Side-chain swaps in an antibody against a Mur ligase C-terminal domain

The antibody covers a mostly helical face of a Mur ligase C-terminal domain-containing protein from Alphaproteobacteria, where hydrophobic and charged side chains lie beside a short strand. All structures and binding effects here are a model's predictions, plausible but unmeasured.

Target: MGKIGSVSFVNDSKATNAEAAEKALTSFENIFWIAGGREKAGGIASLEPHFGRISRAFLIGEARDSFAKTLTGGVPTVLCENLAQATVAAAEAARRAGGDAVVLLSPAAASFDQFTSFEVRGDTFRDAVTTLIAETK

Starting antibody Fv: VH: EVQLVESGGGLVQPGGSLRLSCAASGFTDGYYGFHWVRQAPGKGLEWVASIDPYSGSTSYADSVKGRFTISADTSKNTAYLQMNSLRAEDTAVYYCARDSLYTVAGLYFAYWGQGTLVTVSS VL: DIQMTQSPSSLSASVGDRVTITCRASQSIMFSLAWYQQKPGKAPKLLIYSAFFLASGVPSRFSGSRSGTDFTLTISSLQPEDFATYYCQQQYDDPSTFGQGTKVEIK

This is the structural model for those sequences.
Amino acid sequence: MGKIGSVSFVNDSKATNAEAAEKALTSFENIFWIAGGREKAGGIASLEPHFGRISRAFLIGEARDSFAKTLTGGVPTVLCENLAQATVAAAEAARRAGGDAVVLLSPAAASFDQFTSFEVRGDTFRDAVTTLIAETK
Amino acid sequence: EVQLVESGGGLVQPGGSLRLSCAASGFTDGYYGFHWVRQAPGKGLEWVASIDPYSGSTSYADSVKGRFTISADTSKNTAYLQMNSLRAEDTAVYYCARDSLYTVAGLYFAYWGQGTLVTVSS
Amino acid sequence: DIQMTQSPSSLSASVGDRVTITCRASQSIMFSLAWYQQKPGKAPKLLIYSAFFLASGVPSRFSGSRSGTDFTLTISSLQPEDFATYYCQQQYDDPSTFGQGTKVEIK
């Protein structure tokens, strides 16, 4: 994890379903949420009580269209091609929003559509964040 | 098919008022920002105002702050620019623009209308 | 306010040439830069967002790069339909600002 100004970065790549993602979503406010991958049964519908914590969602993978549909009317969304793009997008949005913002990778989906494991997904996020921090210096 | 159609431009005297409209159609459900960008004849682009229809948050260029008001009616998928106390330097083509679900956070203008001309002259 | 300075103001090139256009920010803007193409009488068209990413439907001959506060739009092999004026835009802070434009003419 790291920070850029008041923006914190949280890596919860192990969250491969909605129940797992709920723990991270309930731990923060002003969340710039990176979500998606291979969708599990039930999608993210069960997370609706927590949508108010999410300022914007950045959606990747096979599930991104399905998650966007579920989030319609509750959370503004951005459709992203991959995690590196989503990480840059979330960081830009979080900085512009101001306040104590959190860029959260908590995908609520399996990683296998784009990654060999959730650990590789988490490493990809960490590398993107490390690059962003280096570029701000 | 996504479209943005501006209307309400015309000739107005200095000190006068105009109200521009931007009717959006073909956009999927979700939250898209509305933006106004102007281009004086033979000149470059100048951002004017933005609104986030989700939060209602607005922002304005210093050159128009206090004189222009951006608003949106989400039920009609339409944005408005109320322009008061118009000056000769406000003469421009006024474009409506919107961000995309495929770009960052409402920051980048993926969709543009064809513009409406505002001429402020005695 | 953040000033965006484009260079050159205009250029002439032949079909097939590699063309570069530079945009310099007066302060750090991280990656918060877009490139737009505008043809006469038409609205601008988004080419590049977040300094690097191609907008939907934009040909791969277009690319964006960054070195500090210097941003570059590259057209790897200029095509007849690329004759236009190009603008950069920063979205790092309000007010959002554009460069003054670069006119690309085909020789």

Numbering is sequential along each chain. Antibody residues are marked VH or VL, and unmarked residues belong to the target. Each variant is built on and compared with the baseline, the best design so far.

The first variant swaps VH Asp29 to Phe, VH Val104 to Pro and VL Tyr92 to Phe. The old residues respectively graze Thr72, pack against Ala89 and Glu92, and hold Arg95 by packing and a backbone hydrogen bond. Predicted binding is stronger, and this becomes the baseline. The antibody shifts, setting VH Pro104 against Val78, Cys80 and Gln85, perhaps because proline reshapes CDR-H3. VL Phe92 keeps both Arg95 contacts, while VH Phe29 has no lasting partner.

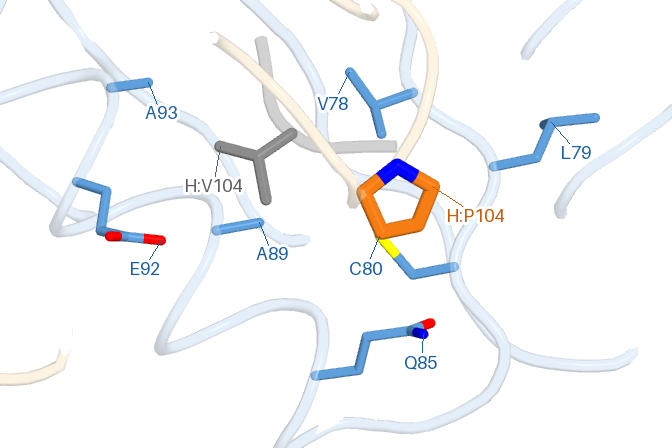
VH Val104 to Pro near Val78, Cys80 and Gln85, with the old side chain gray, the new orange and the target blue. Throughout, dashed lines are the polar contacts of just the one model drawn; a bond that most other predictions lack is treated as absent in the text.

Next come VH Leu107 to Phe, VL Met30 to Leu, VL Phe31 to Leu and VL Ala55 to Leu. VH Leu107 rests on Arg96, VL Met30 on Ile4, Arg95 and Thr136, and VL Phe31 on Val88 and Leu132; VL Ala55 has no steady contact. The set is expected to help and is kept. VH Phe107 adds Ala93, possibly through its broader face. VL Leu31 preserves the hydrophobic packing, VL Leu30 retains only Thr136, and VL Leu55 stays free. A salt bridge from VL Asp94 to Arg96 is lost, so it appears dispensable.

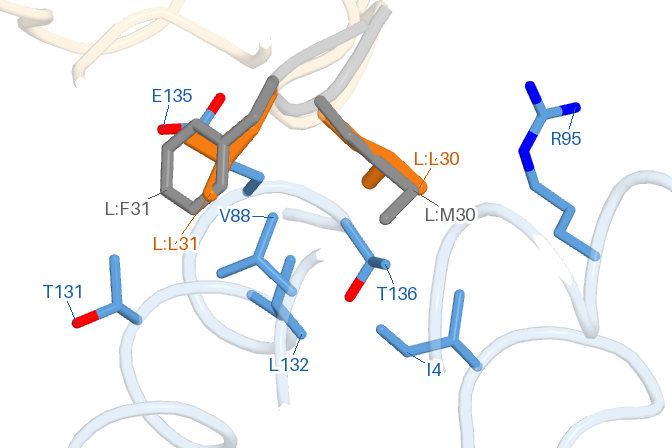
VL Phe31 to Leu and VL Met30 to Leu near Val88, Leu132 and Thr136.

Another variant combines VH Leu101 to Trp, VH Thr103 to Val, VL Phe53 to Tyr and VL Phe92 to Leu. The VH residues only brush Arg56 and Val78, whereas VL Phe53 lies on Gln85 and Val88, and VL Phe92 on Arg95. By the model, it is far less likely to bind. No reliable placement emerges; losing the ring against Arg95 is one possible cause among several.

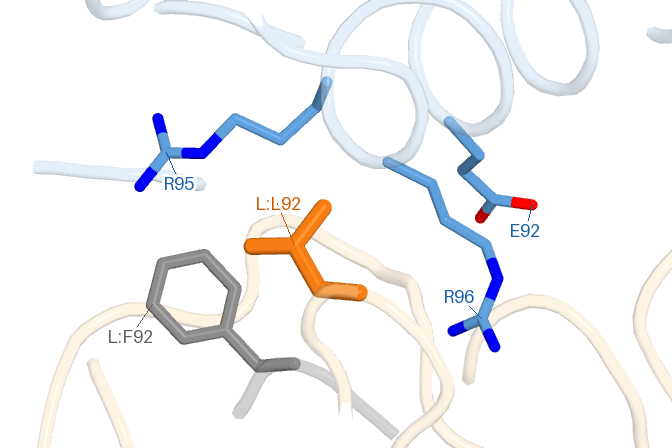
VL Phe92 to Leu beside Arg95 and Arg96.

VH Phe107 to His, VL Leu31 to Lys, VL Phe53 to Asn and VL Phe92 to Asn put polar groups where the baseline packs against Ala93, Arg96, Val88, Leu132, Gln85 and Arg95. Predicted binding is much weaker, with no dependable arrangement of the complex. Burying polar groups costs them their bonds to water, which probably contributes.

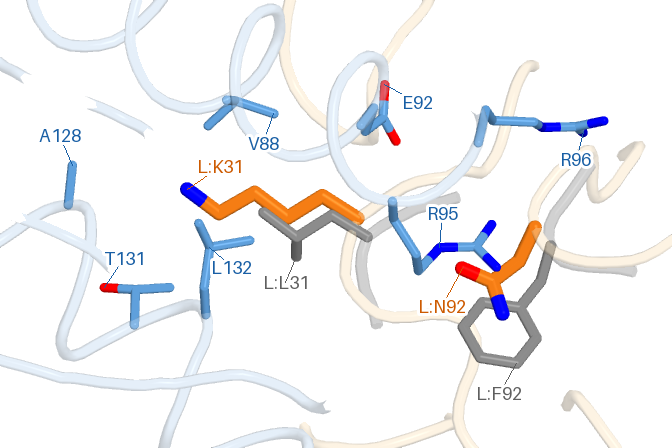
VL Leu31 to Lys and VL Phe92 to Asn near Val88, Leu132 and Arg95, overlaid on the baseline pose.

VH Gly33 to Ser, at a site without steady contact, accompanies VL Gln91 to Ile and VL Phe92 to Tyr. VL Gln91 hydrogen-bonds to Arg96 through backbone and side chain, and VL Phe92 holds Arg95. The prediction is about unchanged, so the baseline stays. VH Ser33 remains free, VL Tyr92 reproduces the Arg95 contacts, and VL Ile91 keeps the backbone bond, suggesting that the glutamine's side-chain bond adds little.

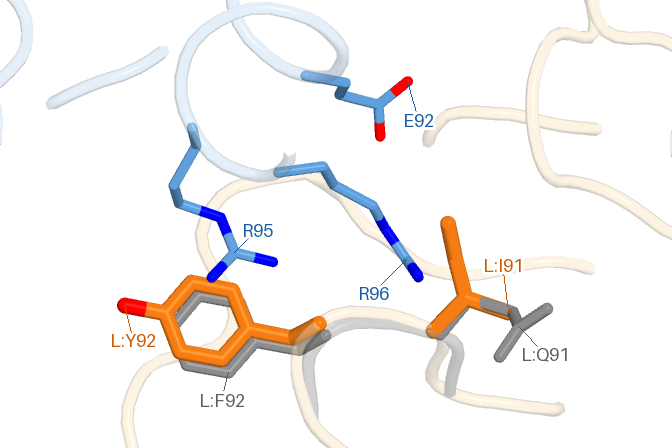
VL Phe92 to Tyr and VL Gln91 to Ile beside Arg95 and Arg96.

The next swaps are VH Phe107 to Ile (on Ala93 and Arg96), VL Leu30 to His (on Thr136), VL Leu31 to Tyr (on Val88 and Leu132) and VL Phe53 to Tyr (on Gln85 and Val88). They are expected to hurt badly, and the model cannot place the antibody with confidence. Phe was accommodated at VL 31, so any trouble there may come from tyrosine's hydroxyl rather than its ring.

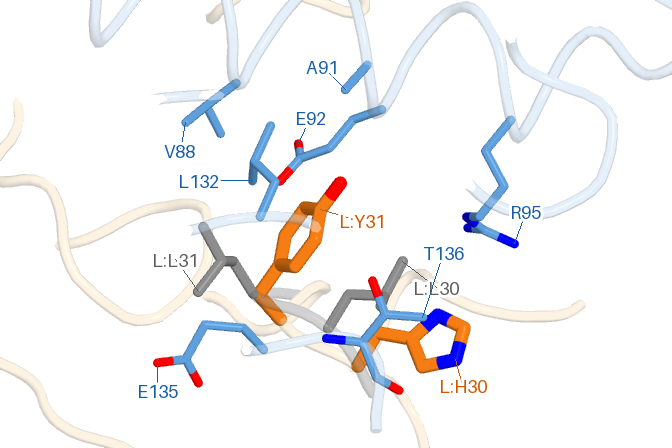
VL Leu31 to Tyr and VL Leu30 to His near Val88, Leu132 and Thr136.

VH Gly33 to Ser returns with VL Ser96 to Tyr; neither old residue touches the target consistently. This variant is more likely to bind, by the model, and becomes the baseline. VL Tyr96 reaches Arg96, while VH Leu101 now packs on Arg56 and VH Phe107 on Glu92. Aromatic rings pair well with arginine's flat, charged end, and VH Ser33 still has no partner, so the tyrosine is the likelier contributor, although it is not tested alone.

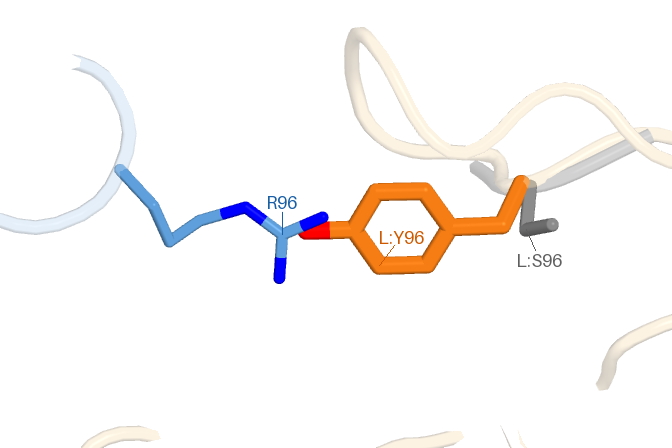
VL Ser96 to Tyr beside Arg96.

VL Ser32 to His replaces a hydrogen-bond partner of Glu92, and VL Phe53 to Leu replaces the ring over Gln85 and Val88. Predicted binding weakens sharply, and the pose becomes uncertain. Histidine may crowd a space suited to serine, or leucine may cover the helix less fully.

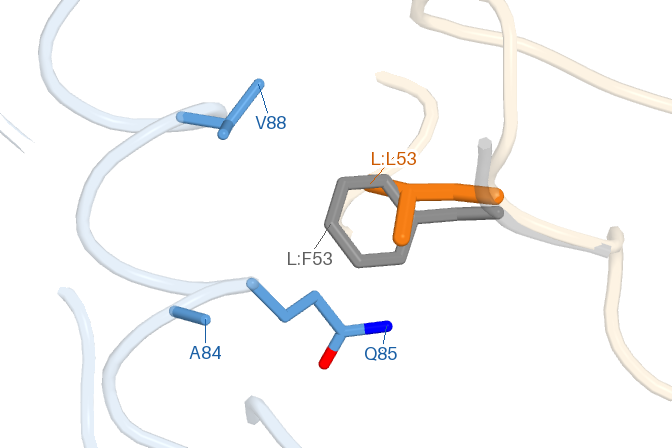
VL Phe53 to Leu near Ala84, Gln85 and Val88.

In CDR-H3, VH Pro104 to Glu alters the contact with Val78, Cys80 and Gln85, and VH Phe107 to Tyr that with Glu92 and Arg96. The pair is expected to hurt greatly, leaving no trustworthy pose. A carboxylate is plausibly a poor match for the largely nonpolar patch at Val78 and Cys80.

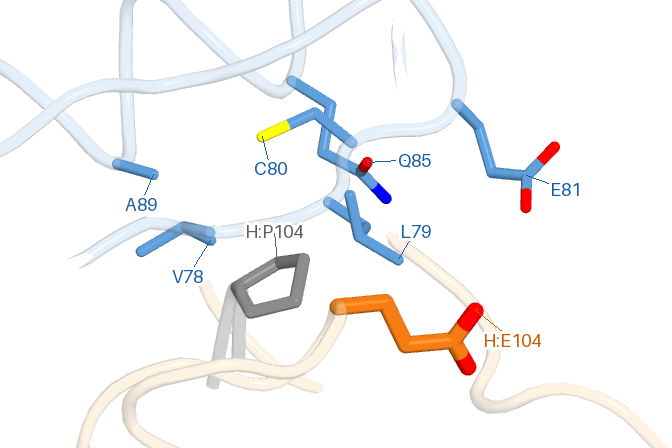
VH Pro104 to Glu near Val78, Cys80 and Gln85.

VH Leu101 to Val, VH Tyr108 to Leu and VL Phe53 to Met follow. The originals respectively touch Arg56, pack on and hydrogen-bond to Glu92, and cover Gln85 and Val88. The model finds binding far less likely and settles on no clear placement. Leucine cannot supply the tyrosine's hydrogen bond, which may be part of the reason.

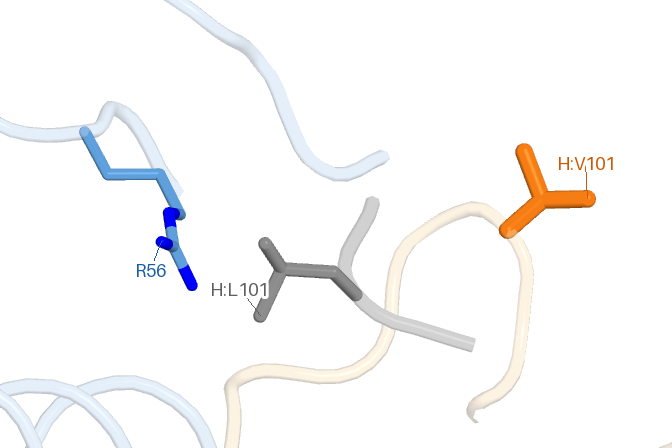
VH Leu101 to Val beside Arg56, overlaid on the baseline pose.

VH Pro104 to Gly and VH Phe107 to Leu shrink the residues facing Val78, Cys80, Gln85, Glu92 and Arg96, while VL Tyr49 to Asn shortens a framework residue hydrogen-bonded to Gln85. Predicted binding is far weaker, without a credible pose. Leu served at VH 107 in the starting design, so a looser loop or a missed bond to Gln85 seems the likelier cause.

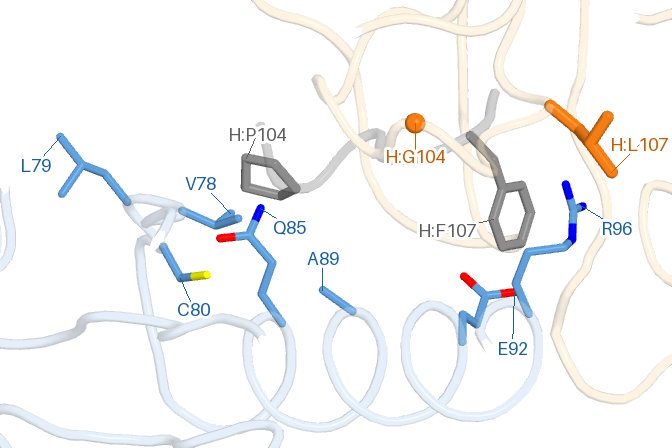
VH Pro104 to Gly and VH Phe107 to Leu near Val78, Cys80, Glu92 and Arg96, overlaid on the baseline pose.

VL Gln91 to Val and VL Asp93 to Thr change a hydrogen-bond partner of Arg96 and a salt-bridge partner of Arg95. These swaps are expected to hurt. VL Val91 keeps the backbone bond, but VL Thr93 only skims Arg95. Since the similar Ile was tolerated at VL 91, the lost charge pair is the stronger suspect.

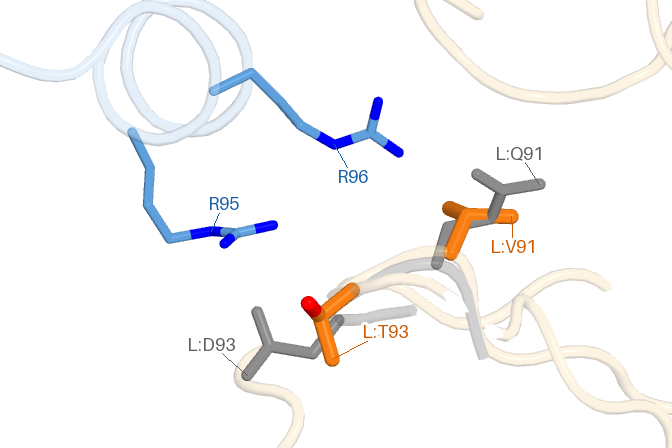
VL Gln91 to Val and VL Asp93 to Thr beside Arg95 and Arg96.

VH Phe107 to Leu recurs with VL Tyr49 to Val and VL Asp93 to Trp, affecting the packing on Glu92 and Arg96, the bond to Gln85 and the bridge to Arg95. Binding is much less likely by the model, which finds no convincing pose. Neither new VL side chain can recreate its predecessor's polar interaction, a possible explanation.

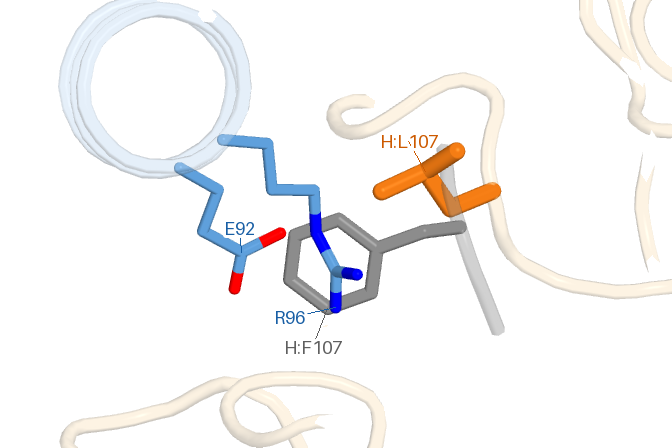
VH Phe107 to Leu near Glu92 and Arg96.

VL Ser28 to Lys changes a residue hydrogen-bonded to the Glu135 backbone, and VL Phe53 to Thr again alters the cover on Gln85 and Val88. Predicted binding falls steeply, and the placement is unresolved. Every variant lacking VL Phe53 fares this way, which suggests the ring matters, though each carries other swaps.

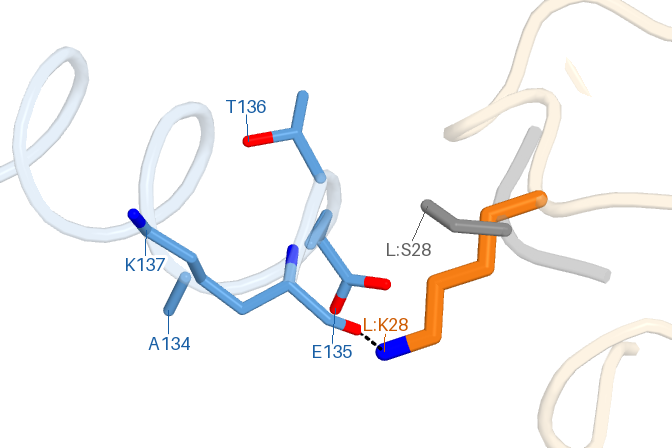
VL Ser28 to Lys near Glu135, Thr136 and Lys137.

VH Tyr102 to Glu replaces a ring on Pro76, and VL Leu30 to Tyr enlarges a residue on Glu135 and Thr136. Predicted binding is weaker. VH Glu102 makes only glancing contact with Thr77 and Val78, VH Leu101 leaves Arg56, and VL Tyr30 packs on Ile4 and Thr136. Reduced packing along the strand probably outweighs any benefit near Ile4.

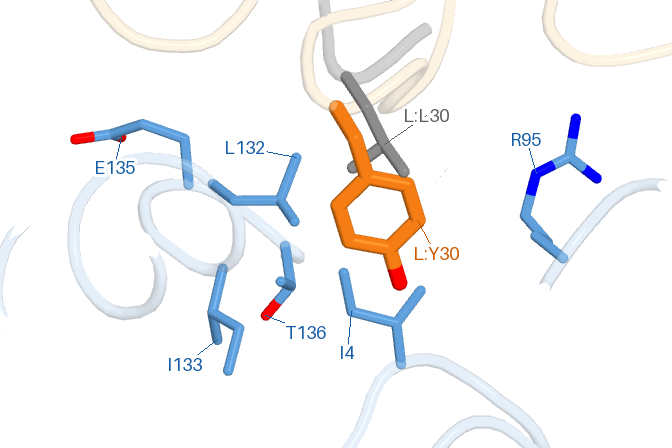
VL Leu30 to Tyr near Ile4, Glu135 and Thr136.

The best design is the baseline that introduced VL Tyr96. It also carries VH Phe29, Ser33, Pro104 and Phe107, and VL Leu30, Leu31, Leu55 and Phe92. Its predicted binding is far stronger than that of the start, and its interface is modelled with confidence.

Its sequence: VH: EVQLVESGGGLVQPGGSLRLSCAASGFTFGYYSFHWVRQAPGKGLEWVASIDPYSGSTSYADSVKGRFTISADTSKNTAYLQMNSLRAEDTAVYYCARDSLYTPAGFYFAYWGQGTLVTVSS VL: DIQMTQSPSSLSASVGDRVTITCRASQSILLSLAWYQQKPGKAPKLLIYSAFFLLSGVPSRFSGSRSGTDFTLTISSLQPEDFATYYCQQQFDDPYTFGQGTKVEIK

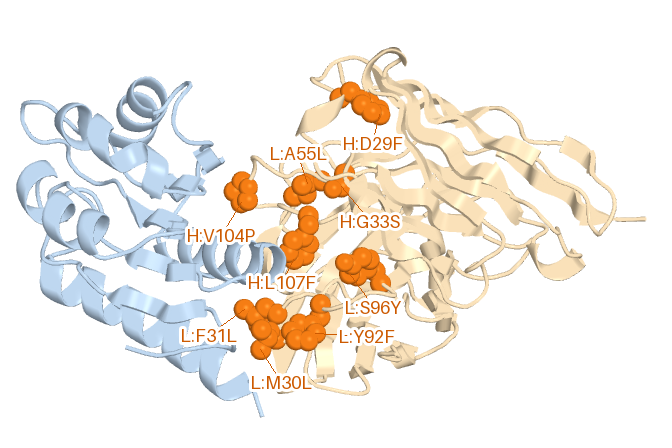
The final complex, with the target pale blue, the antibody pale orange and side chains that differ from the start as orange spheres.

The predictions favor aromatic rings against the target's two helical arginines: Phe or Tyr at VL 92 for Arg95, and VH Phe107 and VL Tyr96 for Arg96. They favor hydrophobic cover from VH Pro104 on Val78 and Cys80, VH Tyr102 on Pro76, Leu or Phe at VL 31 on Val88 and Leu132, and VL Phe53 on Gln85 and Val88. The preferred design also hydrogen-bonds to Glu92 through VH Tyr108, VL Ser32 and VL Ser50, and to Gln85 through VL Tyr49, with salt bridges from VL Asp93 to Arg95 and VL Arg66 to Glu135. Although no swap is tested alone, the predictions argue against replacing VL Phe53, putting charged or small polar side chains on the hydrophobic patches, and removing the partners of Glu92, Gln85 or Arg95.